# A nanobody against a Phycisphaerales Ryr domain protein

The target is a ryanodine receptor Ryr domain-containing protein from Phycisphaerales.

Target sequence: MSRPRDVLPPDRLADAAEAALQAAVEFADHNNGAWVYPAALMGTPDQPDCLAPYTKWEIEQACEFLVRLGYIEKRAA

Starting nanobody, numbered sequentially along the chain: QVQLQESGGGLVQAGGSLRLSCAASGRDFILVPMGWFRQAPGKEREFVTAIRLISGKTNYADSVKGRFTISRDNAKNTAYLQMNSLKPEDTAVYYCAGATSRDVNKESGYGYWGQGTQVTVSS

Predicted structure:
């Protein structure tokens, strides 16, 4: 059985989480205060540059981490 | 939208201390790195320090290392700049800023700015 997921190093997880938050803030600033779950931006024309160093999987891990910390809410897609 | 309000500026003698506060309104601001910049009369605005939310890592301009300390209180949505051992050359308008990019050490990395608070250090 393959591993269910890779483990992000703590420093990279923190960096990805910061990038995800910055993406959500930038989106809200340009969209009349509307919030977006940051992983939903990955691979779209609206993807902010701050997410470029990360894969969608990494940003998904970062978002789950942010949800557990209480900085963002999980939304049904 | 995000609004930043600095406070704590004033007049102080050389060798003294001041603590600046930056209160953010709008839930979104507490989610980004925060920085302090300053602008002396006739000079360009310069980086002083920044702090990241998640890691808590800090960075300081060489001119203030060992004398200034940045911190943040996320429950109060506030950043602080403790300024110790103040010198006349620290006289400037101090600005609180919120990051909009990954490069938190440069003015261009910030898109949210306060109006500034005057710090004057007399000899």
């Amino acid at each position: 059985m393959s591993r269910p997921r890779d483990v992000l190093p703590p420093d990279r997880l923190a960096d990805a989480a910061e990038a995800a938050l910055q993406a959500a803030v930038e989106f809200a600033d340009h969209n009349n205060g509307a919030w977006v779950y940051p992983a939903a931006l990955m691979g779209t024309p609206d993807q902010p540059d701050c997410l470029a160093p990360y894969t969608k999987w990494e940003i998904e891990q970062a978002c789950e981490f942010l949800v557990r910390l209480g900085y963002i809410e999980k939304r049904a897609a | 939208q995000v609004q930043l309000q600095e406070s704590g500026g004033g007049l102080v003698q050389a060798g003294g201390s001041l603590r600046l506060s930056c209160a953010a309104s709008g839930r979104d601001f507490i989610l980004v790195p925060m920085g302090w910049f300053r602008q002396a009369p006739g000079k360009e605005r310069e980086f002083v320090t920044a702090i990241r939310l998640i890691s808590g890592k800090t960075n300081y301009a060489d001119s203030v290392k060992g004398r200034f300390t940045i911190s943040r209180d996320n429950a109060k949505n506030t950043a602080y700049l403790q300024m110790n051992s103040l010198k006349p050359e620290d006289t400037a308008v101090y600005y609180c800023a919120g990051a909009t990019s990954r490069d938190v050490n440069k003015e261009s990395g910030y898109g949210y700015w306060g109006q500034g608070t005057q710090v004057t250090v007399s000899s």

Every structure described here, and every gain, loss or tie in binding, comes from computation and not from measurement.

## The three CDR loops

The first mutant carries P33→F in the binder's CDR1, and it is predicted to bind more loosely than the starting design. The swap replaces a small ring that constrains the backbone with a large aromatic side chain. Neither sequence settles into a reliable position on the target, so there are no contacts to explain the drop. The starting sequence remains the working design, the best so far and the base for the next mutant.

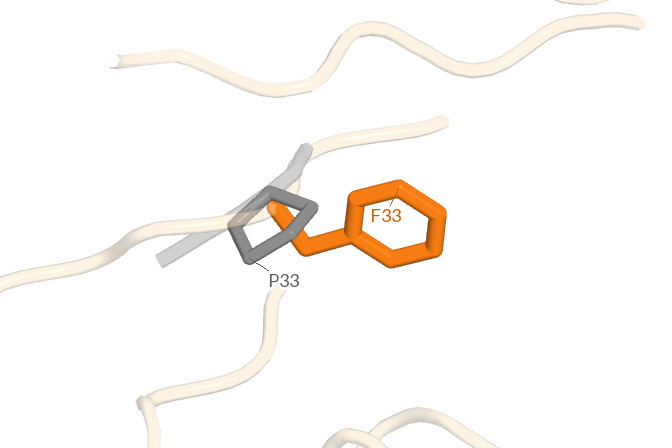
P33→F with the old binder laid onto the new pose, the old side chain gray and the new one orange; target residues, blue in these close-ups, are too distant to appear. The close-ups each come from a single predicted structure, whose polar contacts are dashed; some don't hold up in repeat predictions, and the text doesn't count them.

If D28→L and L31→V are made together in CDR1, the working design is expected to remain the better binder. One swap trades a negative charge for a hydrophobic side chain, and the other shortens a leucine. The binder's placement is still uncertain, and we cannot tell which swap does the harm. Neither is kept.

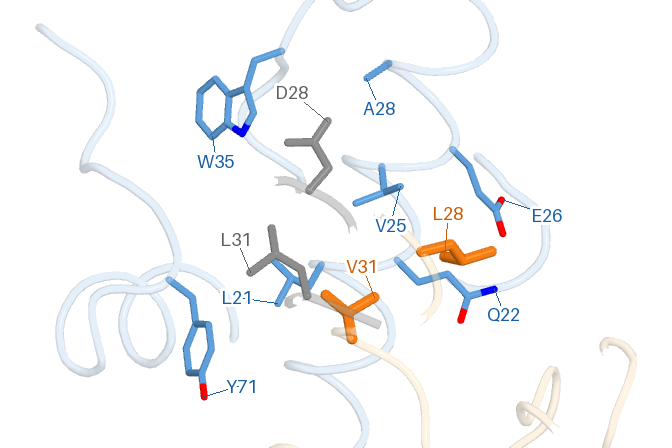
D28→L and L31→V, with target residues including L21, Q22, V25, W35 and Y71.

According to the structural model, A99→L with Y112→R in CDR3 leaves binding about where it was. These are substantial changes, adding hydrophobic bulk near one end of the loop and a positive charge near the other. With no trustworthy pose before or after, the tie says little about what either position prefers. The working design stays as it is.

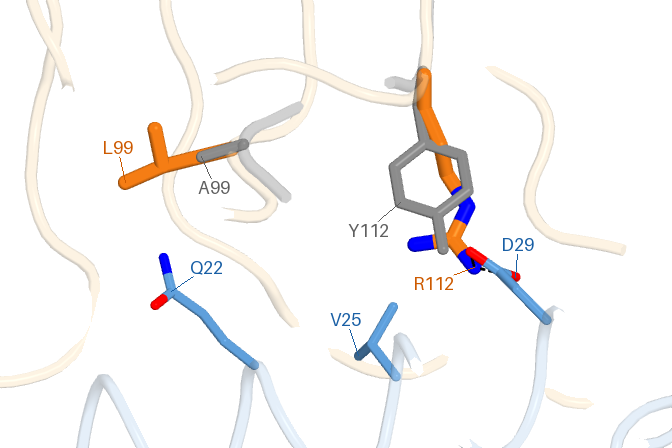
A99→L and Y112→R, with the target's Q22, V25 and D29.

Where L31→I and V32→G are made in CDR1, predicted affinity is roughly preserved. Isoleucine rearranges leucine's atoms, while glycine removes a side chain and loosens the backbone. The pair is not carried forward. Be careful about calling these positions tolerant: a binder that has no defined interface may have little to lose.

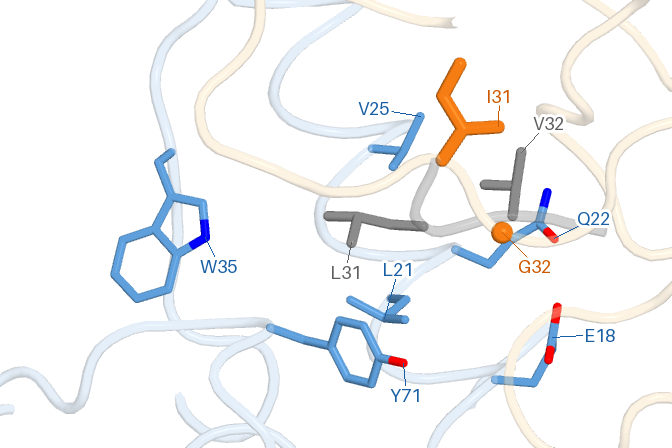
L31→I and V32→G, with target residues including E18, L21, Q22, V25 and Y71.

The mutant with V32→W in CDR1 and L53→G in CDR2 is modelled as engaging the target less strongly than the working design. It gains a very large aromatic ring in one loop and loses a hydrophobic side chain in the other. Either could disturb the loops, but the pose remains unresolved and offers no explanation. Both swaps are dropped.

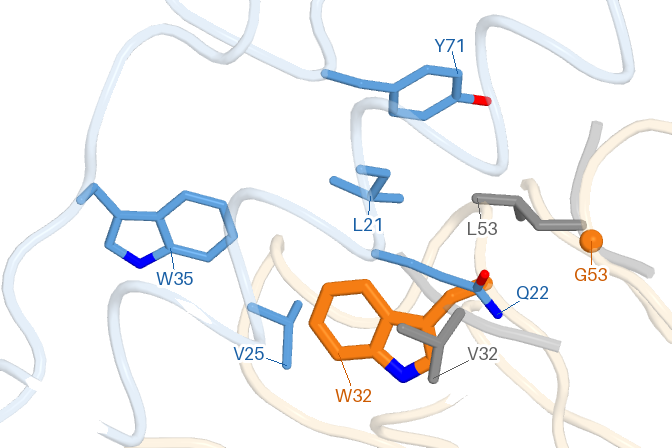
V32→W and L53→G, with the target's L21, Q22, V25, W35 and Y71.

Next come P33→A in CDR1 and S108→E in CDR3, and the resulting binder is predicted to be far tighter than the working design. The nanobody now has a well-defined place on the target, yet neither A33 nor E108 makes a consistent contact there. The benefit is therefore probably indirect.

Alanine may free the CDR1 backbone from proline's constraint without adding bulk. Phenylalanine also removed that constraint and fared worse, so losing proline is not enough in itself. Glutamate could instead be influencing the shape of CDR3. We cannot divide the credit, and both swaps enter the working design.

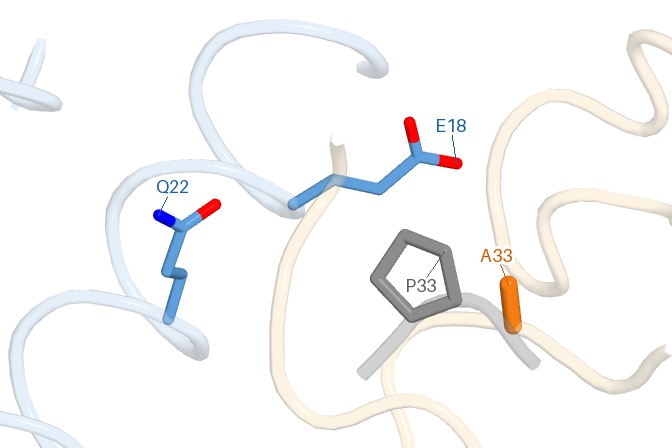
P33→A, with the target's E18 and Q22.

## CDR2 and CDR3 at the target's helix

If I54→F in CDR2 and R102→N in CDR3 go ahead, the working design is expected to be the better binder by a wide margin. In the working design, I54 nestles against the target's A14, A17, E18 and Y71, and its backbone forms a hydrogen bond with E18. The binder's R102 lies along the target's E18 and A19 and hydrogen-bonds to Q22 through both side chain and backbone.

The mutant loses its defined pose altogether. Small alanines on a helix leave a shallow surface that a compact isoleucine can cover, and a rigid phenyl ring may fit it poorly. Asparagine can form hydrogen bonds but lacks arginine's reach. Either swap could be responsible, and neither is kept.

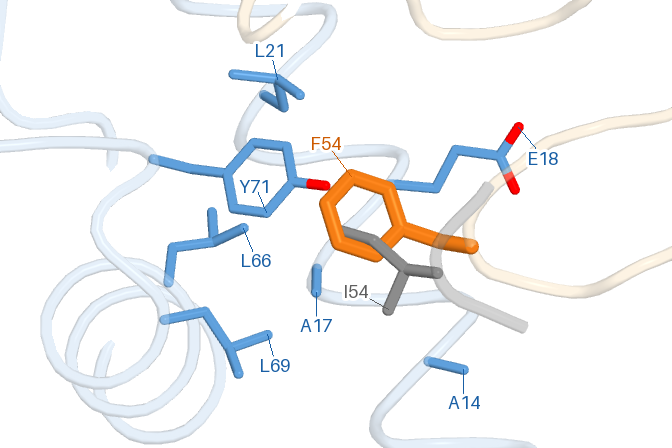
I54→F, with target residues including A14, A17, E18 and Y71.

According to the model, R102→G alone sharply decreases binding. The contacts that arginine makes with the target's E18, A19 and Q22 give way to an uncertain pose. Glycine could in principle still make the backbone hydrogen bond, but it has no side chain to lay against the helix, and it makes the loop more flexible.

This mutant isolates position 102. A need for arginine's long stem and polar tip would fit the results with both glycine and asparagine. It also means the previous loss could have happened without I54→F, so the case against phenylalanine is unproven. R102 stays.

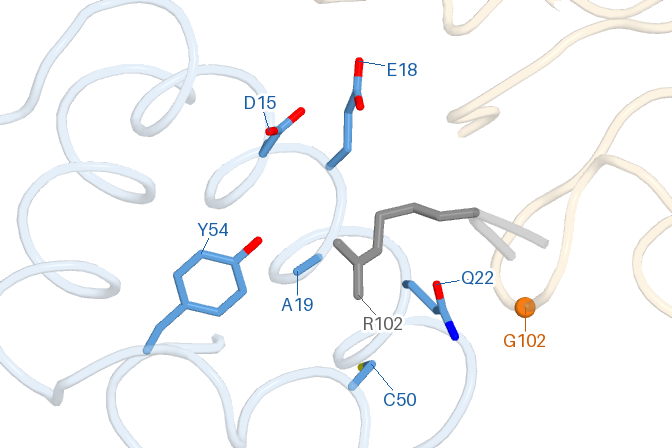
R102→G laid onto the earlier design's pose, with target residues including D15, E18, A19 and Q22.

Where R52→E and S55→V are made in CDR2, predicted affinity falls steeply. Before the swaps, the binder's R52 forms salt bridges with the target's D15 and E18 and also rests against E18. S55 hydrogen-bonds to that same glutamate through its side chain and its backbone. Afterwards, no reliable pose remains.

The chemistry suggests why. Glutamate at 52 would bring a negative charge up to an acidic patch, and valine at 55 has no hydroxyl to offer E18. Their separate costs are unknown, and the working design keeps both original residues.

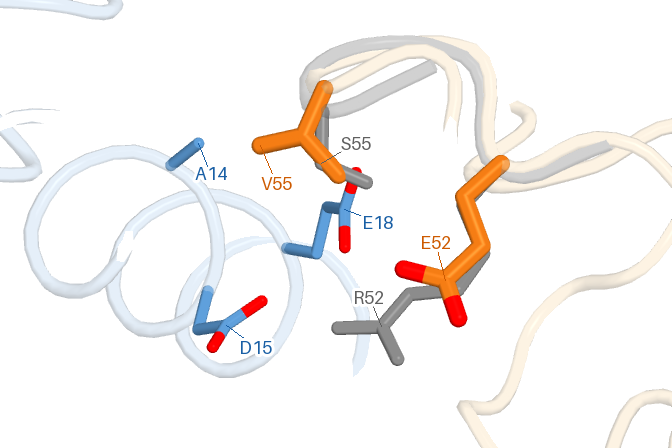
R52→E and S55→V laid onto the earlier design's pose, with the target's A14, D15 and E18.

## CDR1 and the target's Y71

The F29→N mutant, changed in CDR1, is predicted to engage the target more strongly than the working design. F29 has no lasting contact with the target, whereas N29 just grazes the target's L21 and Y71. Meanwhile the binder's I30 loses its packing against L21, and V32 loses its packing against Q22.

These contacts do not readily explain the gain. One possibility is that a small polar residue suits the loop's bound shape better than a large hydrophobic ring with no partner on the target. Because the swap is made alone, it earns the credit, and N29 joins the working design.

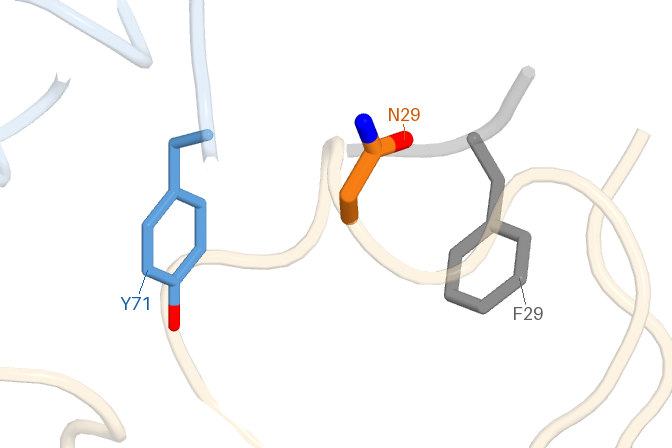
F29→N with the old binder laid onto the new pose, beside the target's Y71.

Now D28→T in CDR1 is paired with N105→S in CDR3, giving a binder that is computed to be tighter than the working design. Neither position holds a contact with the target, before or after. The changes appear elsewhere: the binder's N29 now packs against the target's Y71 and hydrogen-bonds to its backbone, and V32 regains its contact with Q22.

Position 28 is next door to N29, so threonine may help the loop present that asparagine, whose amide is well suited to pairing with an exposed backbone. That is an inference, and S105 could contribute too. Both swaps are carried forward.

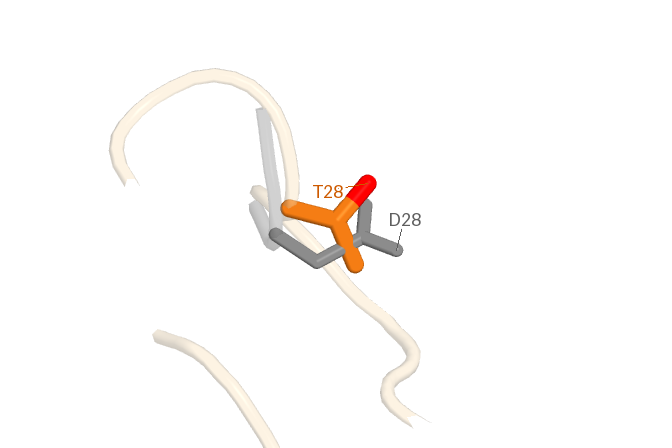
D28→T, with no target residue near enough to be drawn.

## CDR3 and CDR1 around the target's Q22

If S101→T and V104→T are introduced in CDR3, the mutant is expected to roughly match the working design. S101 only brushes the target's Q22, while threonine, with its extra methyl group, packs against it. Position 104 stays out of steady contact as either valine or the similarly shaped threonine. The closer fit at 101 brings no clear gain, and the pair is set aside.

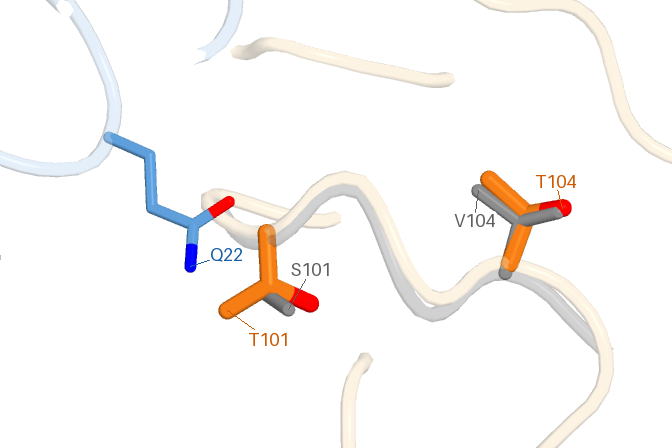
S101→T and V104→T, with the target's Q22.

According to the model, S101→T with K106→R leaves binding essentially unaffected. T101 again turns a glancing contact with the target's Q22 into a fuller one. The swap at 106 keeps the positive charge, and neither lysine nor arginine finds a stable partner on the target. The working design does not change.

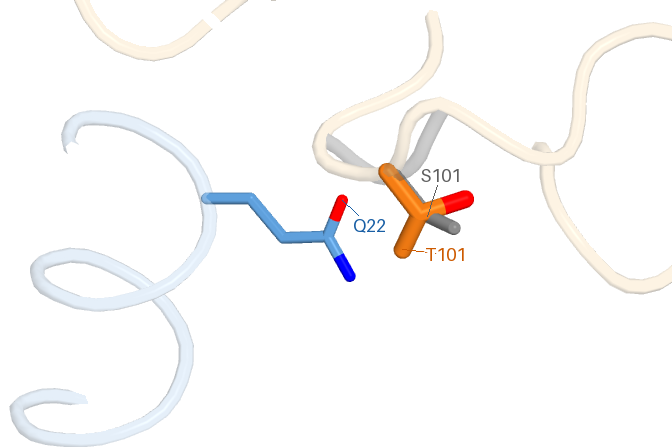
S101→T, with the target's Q22.

Where S101→T is made alone, predicted affinity holds about level. The same packing against the target's Q22 appears, now with no second swap that could be masking a benefit. Q22 already meets the binder's V32 and R102, so one more methyl group may add little. An extra contact in a model need not mean a better binder, and S101 stays.

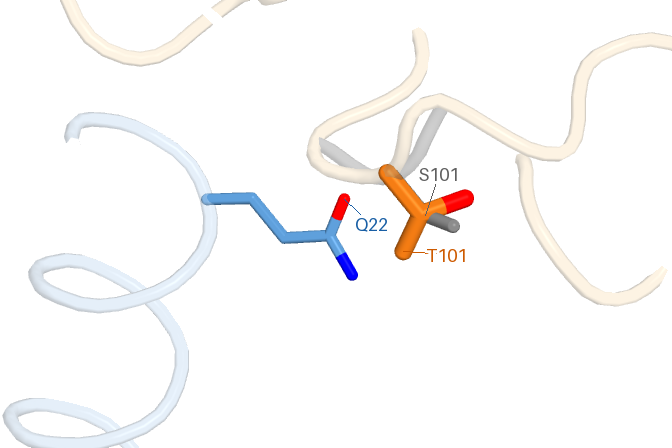
S101→T as a single swap, beside the target's Q22.

The L31→V mutant, in CDR1, is modelled as engaging the target less strongly than the working design. L31 lightly touches the target's L21 and Y71, and the shorter valine keeps only the light touch on Y71. Its neighbor V32 also loses its packing against the target's E18 and Q22.

Leucine may thus help position the loop, despite making little contact itself. This agrees with the earlier drop when L31→V accompanied D28→L, although that mutant had no reliable pose. L31 is retained.

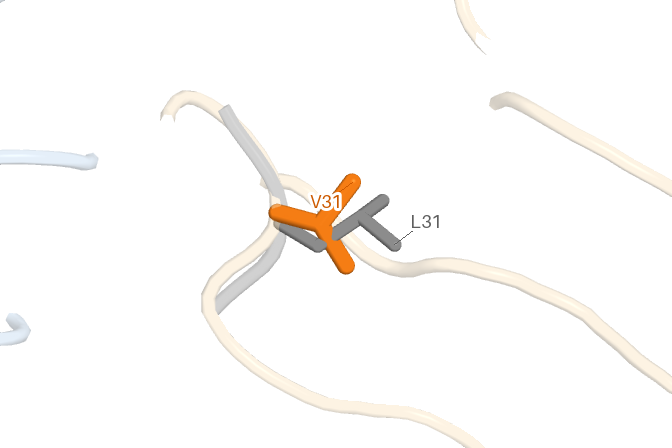
L31→V, with no target residue close enough to be shown.

With V104→T and G111→S in CDR3, the resulting binder is predicted to be about as tight as the working design. Each swap adds a hydroxyl group, but neither position engages the target steadily in either form. Modest polar changes here seem to be tolerated without helping, and they are not kept.

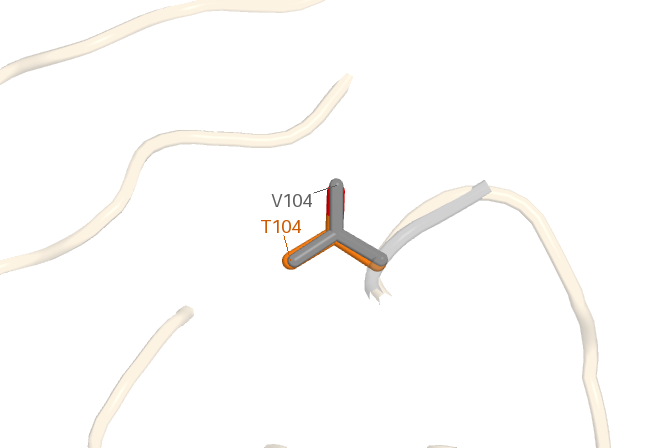
V104→T, with no target residue within drawing distance.

## What the target wants from a binder

The best design carries D28→T, F29→N, P33→A, N105→S and S108→E. It is predicted to bind far better than the starting nanobody, with a confidently modelled interface.

Final sequence: QVQLQESGGGLVQAGGSLRLSCAASGRTNILVAMGWFRQAPGKEREFVTAIRLISGKTNYADSVKGRFTISRDNAKNTAYLQMNSLKPEDTAVYYCAGATSRDVSKEEGYGYWGQGTQVTVSS

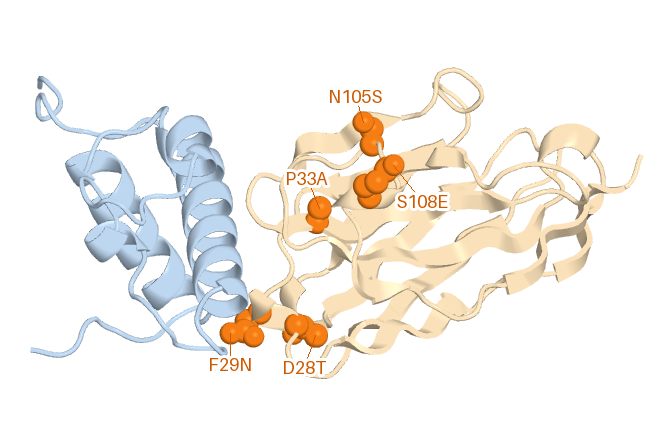
The whole final complex, with the target pale blue, the binder pale orange and the side chains that differ from the start as orange spheres.

The predictions favor a binder that meets the target's acidic D15 and E18 with positive charges and hydrogen-bond donors. In CDR2, R52 forms salt bridges with both, K57 pairs with D15, and the small hydroxyl side chain of S55 bonds to E18. In CDR3, the long arginine at 102 lies across the target's E18 and A19 and bonds to Q22. It has the clearest individual support of these residues, while R52 and S55 were changed only together and K57 never was.

Around this polar center, the modelled interface uses compact side chains for packing. The binder's I54 covers the target's A14, A17, E18 and Y71, V32 meets E18, L21 and Q22, and I30 and T100 rest on V25. A small amide at binder position 29 suits the target's Y71, and leucine at 31 appears to support that loop.

The predictions argue against shortening R102 or L31, against phenylalanine at 33, and against combining an acid at 52 with a hydrophobic residue at 55. Conservative swaps at 101, 104, 106 and 111 offer little. They favor keeping A33 with E108 and T28 with S105, pairs that make no steady contact with the target and may work by shaping the loops that do.